Tuning a helical minibinder against a fly phosphatase-domain protein

The binder covered a surface built mostly from loops, where a tryptophan, a tyrosine and a phenylalanine lay near an arginine-bearing helix. That surface belongs to a phosphotyrosine protein phosphatase I domain-containing protein from Acalyptratae. All structures and binding outcomes here were computed, not measured in experiments.

Target sequence: MKILFVCLGNTCRSPMAESVMEHLIQKHQLHDWHTDSAGLRDWNVGREPQGRAQHLLQQHGLKSRHLSRLITSQDFYDFDYILGMDSENLKELQQMANSLRPQPHCKILLLGSFLERKEDEIIPDPYFSQGMGGFHSAYLQINESCEAFVKKHRDDNNGS

Starting binder, 63 residues: MKKYTPEEVEARFKERIRAYDALEDKYLANGLDDTEEYKRKHKALIEQFADLKKQAKGYGLKL

This is the structural model for those sequences.
């Protein structure tokens, strides 16, 4: 299973999701699973996650050494899942995939779509909000969504 | 508000990203969540972002 998390700048939501998923991969000994993250804008290419994201990860015993990168056309062929955070991420990802030939087979979805609660499907961009509150809310949504993703796909593997 | 060229809008937006990250890192490190200085600086940066986004939209640039 290869999973790419995507947000706008690749310094806030998507590196947090990558770190949470990496933790779950290790915890559940999912040896064939791989995760990464990428962005839709070049603002932060080569930079580490934003300080508020790093601080929040550290509070949960996690860290990220990810350096921001742009999503590439090759990513649509290398990953089984490409997971956006909000509707604008999803729209741009689908537009990129639709322009590619041969047509990629990756599944392009919202990370929050793995939750049963539809009202939590969108993980809002916390970047311009003041302080830690938006980051804390995004982390909780990301963590619960990543757990739901793993549960769904581990149960499917057990059925083979 | 000064009207920028498309190239200036993009360059200034990236520069504002750096200033915003530096302000937020300083706040986090020092616990200065309610100071009027921080609130004033944060508001000024948000207004600058809004202006740059408005100008970018006029050029068809995605920010």
């Amino acid at each position: 299973m290869k999973i790419l998390f995507v947000c706008l700048g690749n310094t806030c939501r998507s590196p947090m999701a990558e770190s949470v998923m990496e933790h779950l991969i290790q915890k559940h000994q999912l040896h064939d699973w791989h995760t990464d993250s990428a962005g839709l804008r070049d603002w932060n290419v080569g930079r580490e996650p934003q300080g508020r994201a790093q601080h929040l990860l550290q509070q949960h015993g996690l860290k990220s050494r990810h350096l921001s990168r742009l999503i590439t056309s090759q990513d649509f062929y290398d990953f089984d899942y490409i997971l956006g955070m909000d509707s604008e991420n999803l729209k741009e990802l689908q537009q990129m995939a639709n322009s590619l030939r041969p047509q990629p087979h990756c599944k392009i979805l919202l990370l929050g779509s793995f939750l049963e609660r539809k009202e939590d499907e969108i993980i809002p961009d916390p970047y311009f909000s003041q302080g830690m509150g938006g980051f804390h809310s995004a982390y909780l949504q990301i963590n619960e969504s990543c757990e739901a993703f793993v549960k769904k796909h581990r149960d499917d593997n057990n059925g083979s | 508000m000064k009207k920028y060229t498309p190239e200036e809008v993009e360059a200034r937006f990236k520069e504002r990203i750096r200033a915003y990250d530096a302000l937020e890192d300083k706040y986090l490190a020092n616990g200065l969540d309610d100071t009027e200085e921080y609130k004033r600086k944060h508001k000024a940066l948000i207004e600058q972002f809004a202006d740059l986004k408005k100008q970018a939209k006029g050029y068809g640039l995605k920010l």

The binder's first helix ran past target Trp43, Tyr127 and Arg52, while its second faced target Phe128 and Gln130. Each trial changed binder residues in the running best, initially the starting design, and was compared with it.

1. Glu24→Ser/Tyr38→Asn/Phe49→Val was predicted to diminish binding. Ser24 traded a salt bridge with target Arg52 for hydrogen bonds to target Gln50 and Arg52. On the second helix, Asn38 hardly reached target Gln130, where tyrosine had rested, and Val49 still met target Phe128. Removing the aromatic rings may have left less surface buried.

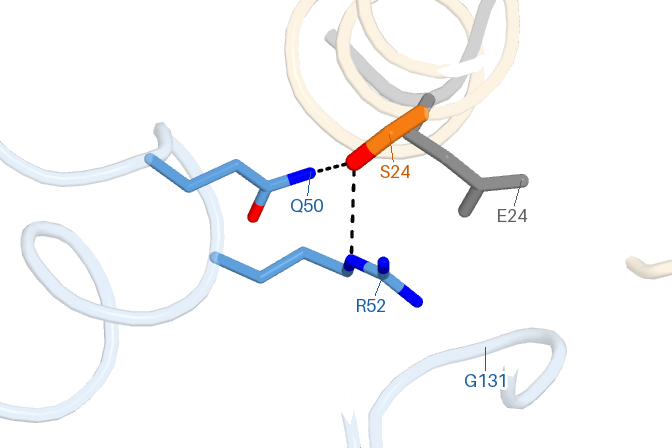
Glu24→Ser near target Gln50 and Arg52, with the old side chain gray, the new one orange and target residues blue. Here and below, any dashes link polar atoms that lie close in one sampled model; the text counts only contacts that most of the models share.

2. Computed binding went down sharply with Glu24→Arg/Ile46→Trp. The binder could not be placed reliably, so its new contacts were unknown. Arginine plausibly repelled target Arg52, the glutamate's former partner, and tryptophan may have crowded target Phe128 where isoleucine had fitted.

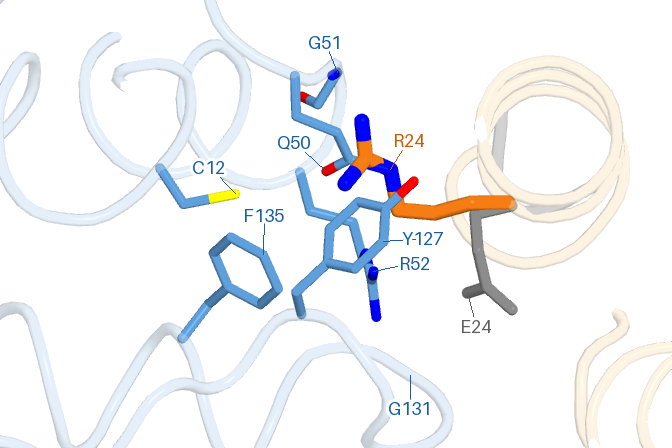
Glu24→Arg laid onto the earlier design's pose, near target Gln50, Arg52 and Tyr127.

3. Tyr20→Phe/Lys53→Tyr was predicted to be tolerated, leaving the running best in place. Without its hydroxyl, residue 20 lost its hydrogen bonds to the backbone of target Tyr127, Phe128 and Ser129 but kept its aromatic contacts. Tyr53 lay against target Phe128 as lysine had. A new hydrogen bond from binder His42 to the target Phe128 backbone may have compensated.

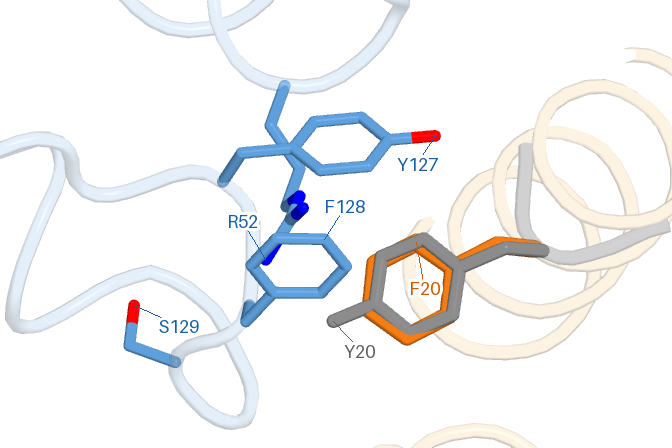
Tyr20→Phe beside target Tyr127, Phe128 and Ser129.

4. Tyr20→Trp/Asp21→Phe/Asp25→Ser was expected to reduce affinity greatly, and no dependable complex emerged. Binder Tyr20 and Asp21 had both hydrogen-bonded to target Tyr127, whereas Asp25 had only grazed target Gly51. Larger rings on neighbouring first-helix positions may have overfilled the space around that target tyrosine.

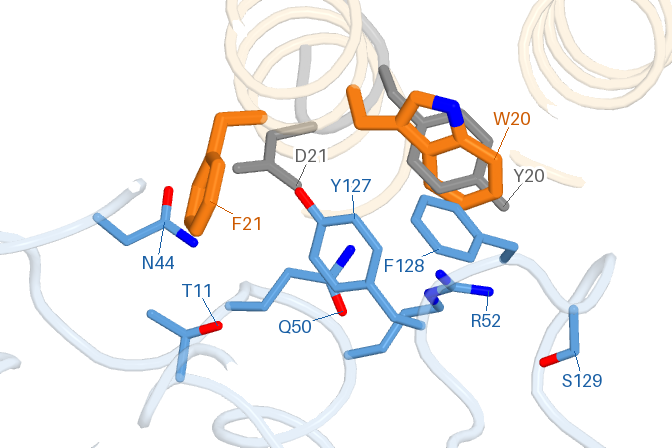
Tyr20→Trp/Asp21→Phe near target Gln50, Tyr127 and Phe128.

5. With Lys53→Val/Leu63→Asp, predicted affinity decreased steeply and the binder's placement became uncertain. Lys53 had leaned on target Phe128, and the terminal Leu63 had brushed target Arg41 and Trp43. Valine is shorter than lysine and less suited to helices, a possible cause, though the new terminal charge could also have mattered.

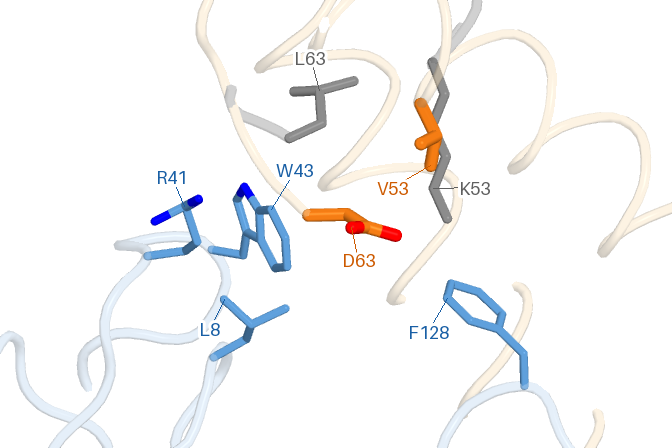
Lys53→Val/Leu63→Asp with target Arg41, Trp43 and Phe128.

6. Ile17→Leu/Arg18→Glu/Tyr20→Phe was predicted to be damaging. Glu18 turned a like-charge encounter with target Arg47 into a salt bridge, but gave up arginine's hydrogen bonds to target Asn44 and the Trp43 backbone. Leu17 added contact with target Trp43, and Phe20 again lacked the hydroxyl's bonds. Since Phe20 had been tolerated in trial 3, suspicion fell on losing Arg18.

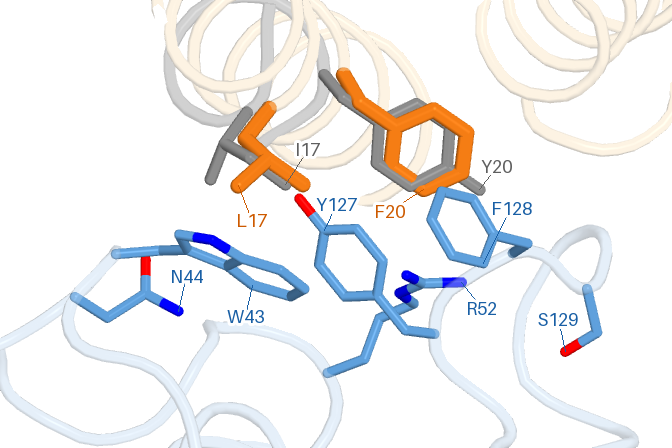
Ile17→Leu/Tyr20→Phe beside target Trp43, Tyr127 and Phe128.

7. Tyr20→Trp/Asp21→Val was predicted to diminish binding severely, with no trustworthy arrangement of the chains. This echoed trial 4 with binder Asp25 intact. Tryptophan may have been too bulky, or valine's inability to replace the aspartate's hydrogen bond to target Tyr127 may have been costly.

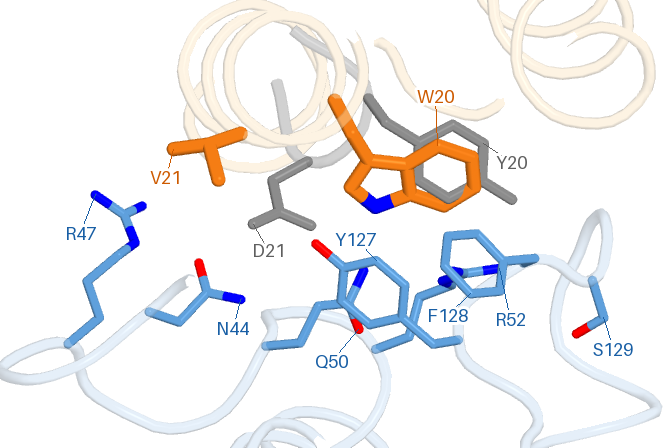
Tyr20→Trp/Asp21→Val near target Gln50, Tyr127 and Phe128.

8. For Arg18→His/Tyr20→Phe/Asp21→Ile, computed binding went far down, and the model settled on no clear binding mode. Residue 20 had not grown this time, so a likelier explanation was the combined removal of hydrogen-bonding groups facing the target's Trp43 and Tyr127 loops.

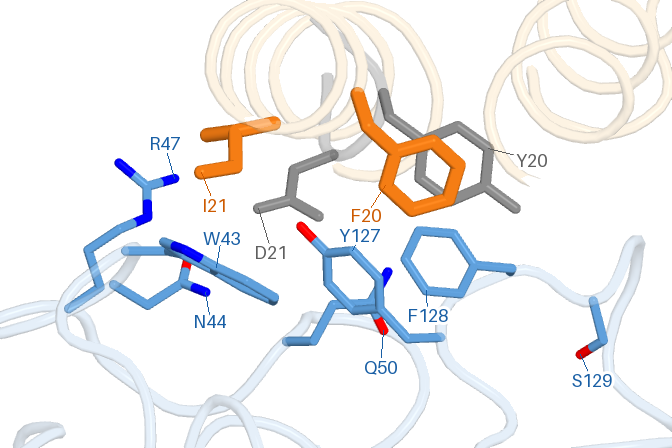
Tyr20→Phe/Asp21→Ile with target Trp43, Asn44, Tyr127 and Phe128.

9. Lys14→Thr/Leu63→Gln was expected to reduce affinity. Lysine's long chain had lain against target Trp43, which threonine scarcely reached, while Gln63 stayed peripheral. Binder Ile17 picked up contact with that tryptophan, but binder Leu28 and Lys53 parted from target His55 and Phe128, respectively. Thinner coverage of the target's rings may explain the result.

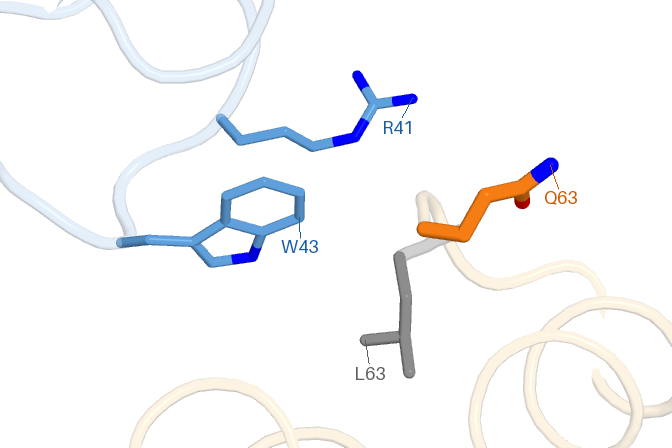
Leu63→Gln near target Arg41 and Trp43.

10. Predicted affinity decreased with His42→Leu/Ile46→Tyr. On the second helix, Leu42 kept contact with target Gln130, and Tyr46 added hydrogen bonds to the target backbone at Phe128 and Gln130. However, binder Tyr20 lost its bond to target Phe128 while gaining one to Arg52, and binder Tyr38 left target Gln130. The new bonds seemingly came at the expense of existing contacts.

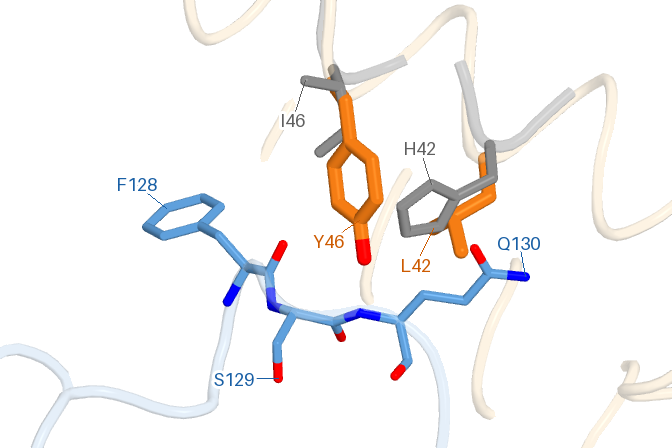
His42→Leu/Ile46→Tyr beside target Phe128, Ser129 and Gln130.

11. Asp25→Glu/Phe49→Gln/Leu63→Ile was predicted to be highly damaging. Glu25 lost a faint contact with target Gly51, and Ile63 remained marginal. Gln49 still met target Phe128, but binder Lys53 no longer did. A polar amide was probably a poorer partner for that ring than phenylalanine, although this change was not tested alone.

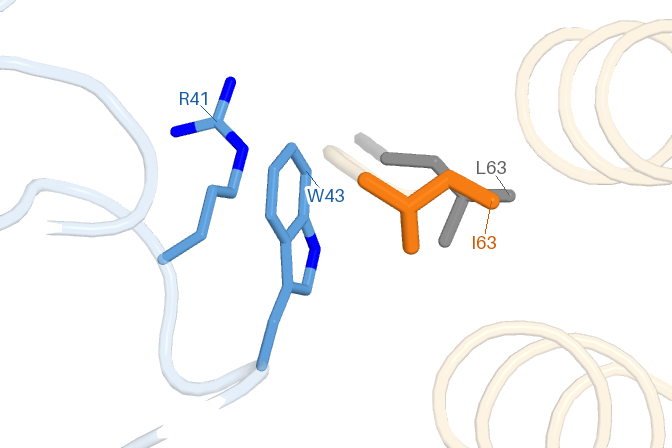
Leu63→Ile near target Arg41 and Trp43.

12. Arg12→Phe/Ala19→Glu/Lys26→Glu was predicted to boost binding and became the running best. None of these first-helix positions held a lasting target contact before or after, so direct contacts did not explain the gain. Elsewhere, binder Ile17 reached target Trp43 and binder His42 bonded to the target Phe128 backbone. A more negative binder may have suited this arginine-bearing surface.

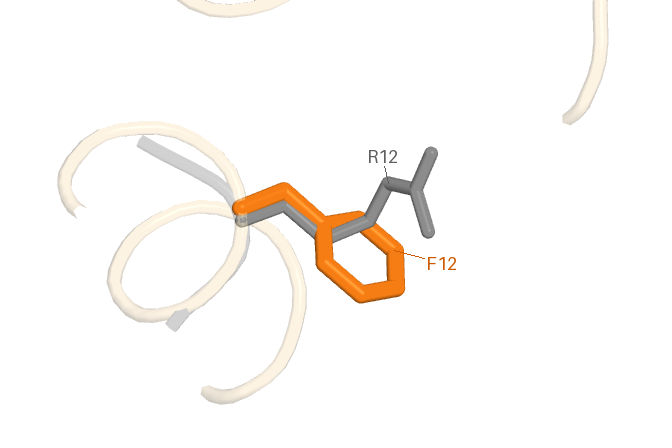
Arg12→Phe, with no target residue close enough to be drawn.

13. Computed binding went down with Glu24→Asn/Leu63→Asn. Asn24 stayed against target Arg52 without the salt bridge, and Asn63 only skimmed target Leu8, Arg41 and Trp43. Either the shorter side chain at 24 or the loss of the terminal leucine could have been responsible.

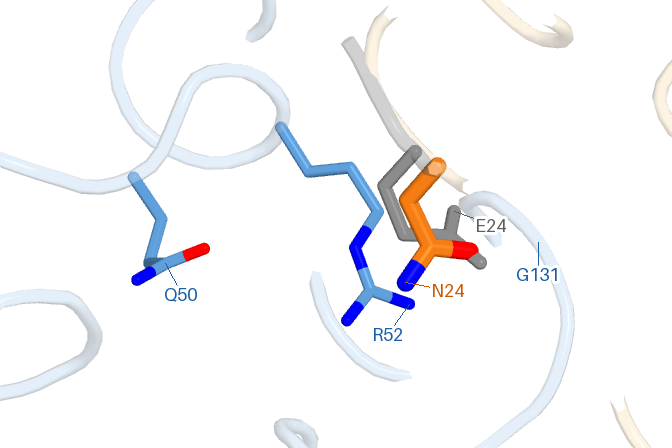
Glu24→Asn near target Gln50, Arg52 and Gly131.

14. Arg16→Leu/Glu24→His was expected to enhance affinity, and both changes joined the running best. His24 also gave up the salt bridge while staying against target Arg52, so that charge pair appeared dispensable. Leu16, like the arginine before it, made no persistent target contact, and binder His42 gained a hydrogen bond to the target Ser129 backbone. Histidine's flat ring may suit arginine's planar end, but neither change could be credited alone.

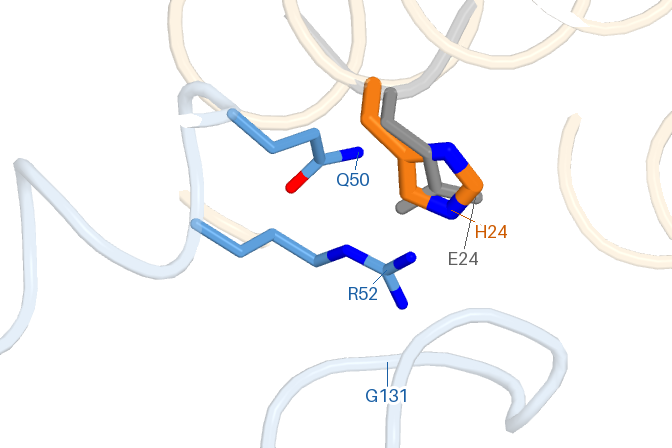
Glu24→His near target Gln50, Arg52 and Gly131.

15. Predicted affinity decreased greatly with Phe13→Ile/Tyr20→Leu/Leu32→Trp. Ile13 still touched target Trp43, and Trp32, in a binder loop, kept target Met132 while exchanging His55 for Gly131. Leu20 met target Tyr127 and Phe128 without the backbone hydrogen bonds. Phenylalanine had lacked those too in trial 3, so lost aromatic rings or the bulk at 32 seemed likelier causes.

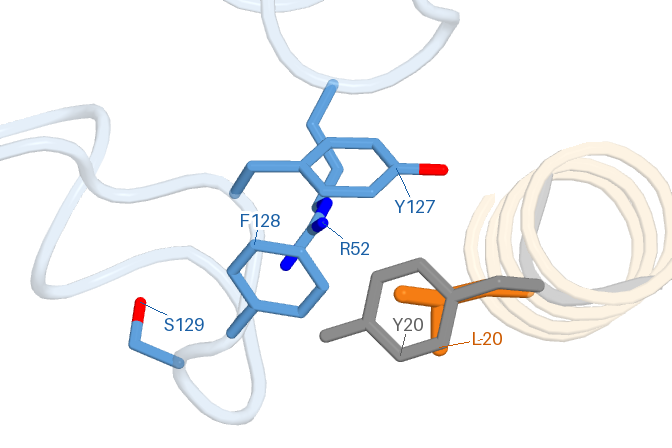
Tyr20→Leu beside target Tyr127, Phe128 and Ser129.

16. Asp25→Gln/Lys53→Val was predicted to diminish binding drastically, leaving no credible bound structure. This second collapse with Val53 suggested that target Phe128 needed a longer neighbour there. Still, replacing binder Asp25 had also accompanied large losses in trials 4 and 11, despite its minimal contact.

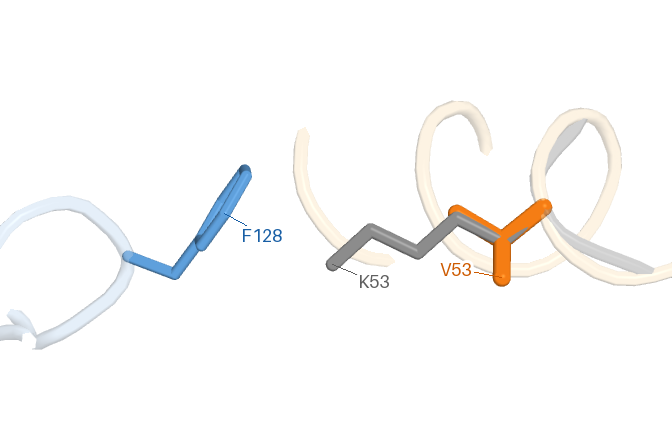
Lys53→Val laid onto the earlier design's pose, beside target Phe128.

17. Computed binding was essentially unchanged by Ile17→Leu/Tyr20→His/His24→Gln, which was not carried forward. His20 touched and hydrogen-bonded to target Tyr127 but let go of Phe128 and Ser129. Leu17 added contact with target Tyr127, and Gln24 met target Gln50 as well as Arg52. These additions may have offset the smaller ring at 20.

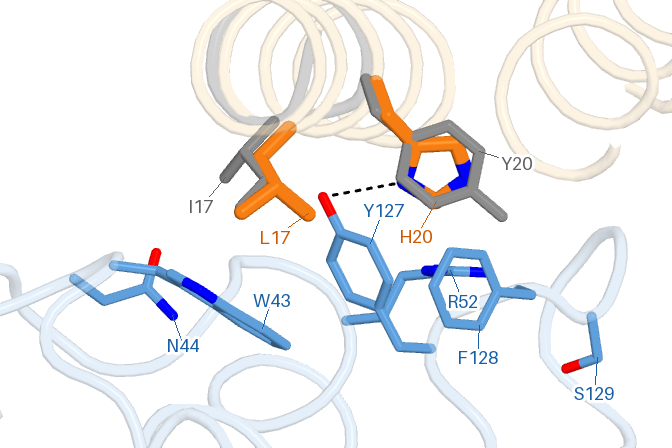
Ile17→Leu/Tyr20→His beside target Trp43, Tyr127 and Phe128.

18. Phe13→Leu/Arg18→Tyr/Leu28→Glu was expected to reduce affinity sharply. Leu13 stayed on target Trp43, while Tyr18 kept contact with target Arg47 but lost the hydrogen bonds to Trp43 and Asn44. Residue 28 shifted from target Gly51 and His55 to Arg52 without forming a salt bridge. Both the missing bonds and the missing nonpolar contact plausibly contributed.

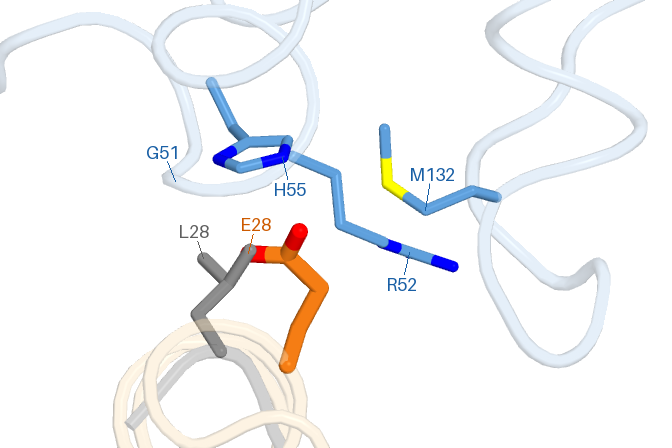
Leu28→Glu near target Gly51, Arg52, His55 and Met132.

19. Lys39→Glu/Phe49→Val/Leu63→Phe was predicted to be damaging. Phe63 made fuller contact with target Trp43 than leucine had, and residue 39 remained at the fringe of target Gln130. Val49 still touched target Phe128, but binder Lys53 lost that contact and binder His42 lost its bond to target Ser129. As in trials 1 and 11, removing the ring at 49 was a reasonable suspect.

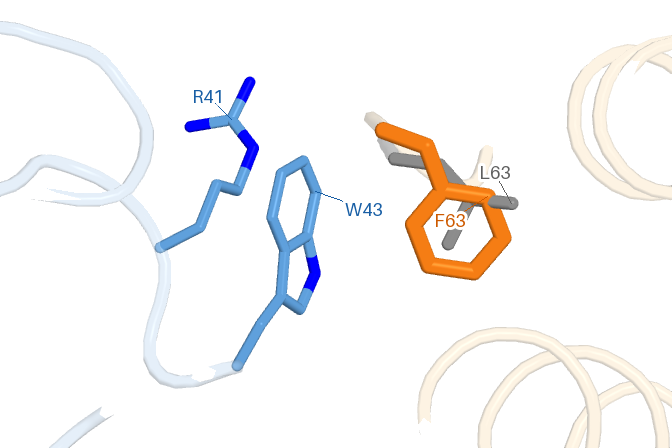
Leu63→Phe near target Arg41 and Trp43.

The overall best came from trial 14. It carried Arg12→Phe/Arg16→Leu/Ala19→Glu/Glu24→His/Lys26→Glu, had a confidently modelled interface, and was predicted to bind far better than the start.

Final sequence: MKKYTPEEVEAFFKELIREYDALHDEYLANGLDDTEEYKRKHKALIEQFADLKKQAKGYGLKL

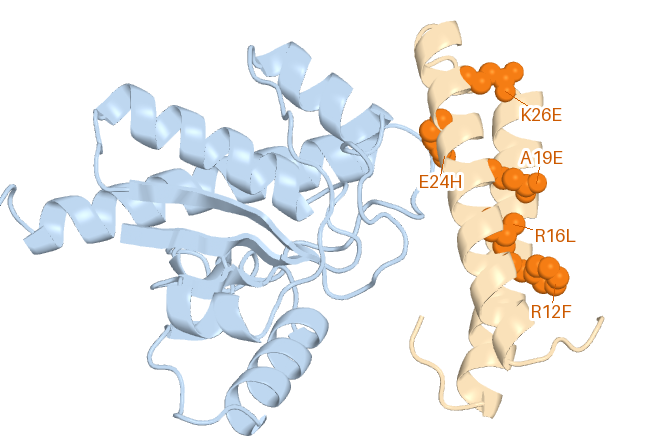
The final complex, with the target pale blue, the binder pale orange and side chains that differ from the start as orange spheres.

For this target, the predictions favored a binder that covered the aromatic loop residues and hydrogen-bonded to the nearby backbone, though changes always came in groups and single-position preferences remain inferences. Target Trp43 was covered by the nonpolar parts of binder Phe13, Lys14 and Ile17, with Lys14 also pairing with target Asp42 and binder Arg18 bonding to the same loop. Around target Tyr127, the favored binder had a modest aromatic ring at 20 and a hydrogen-bonding aspartate at 21. Target Phe128 was best served by binder Ile46, Phe49 and a long side chain, lysine or tyrosine, at 53, while binder Tyr38 and His42 bonded to that loop's backbone.

At the edge of the site, the predictions favored histidine or glutamine at binder position 24 against target Arg52, and leucines at 28 and 32 near target His55. Away from the interface, they favored less positive charge on the first helix. They argued against tryptophan or leucine at binder position 20, hydrophobic residues at 21, arginine at 24 and valine at 53, and against replacing binder Arg18 or Phe49. Even the peripheral binder residues Asp25 and Leu63 were never replaced without a predicted loss.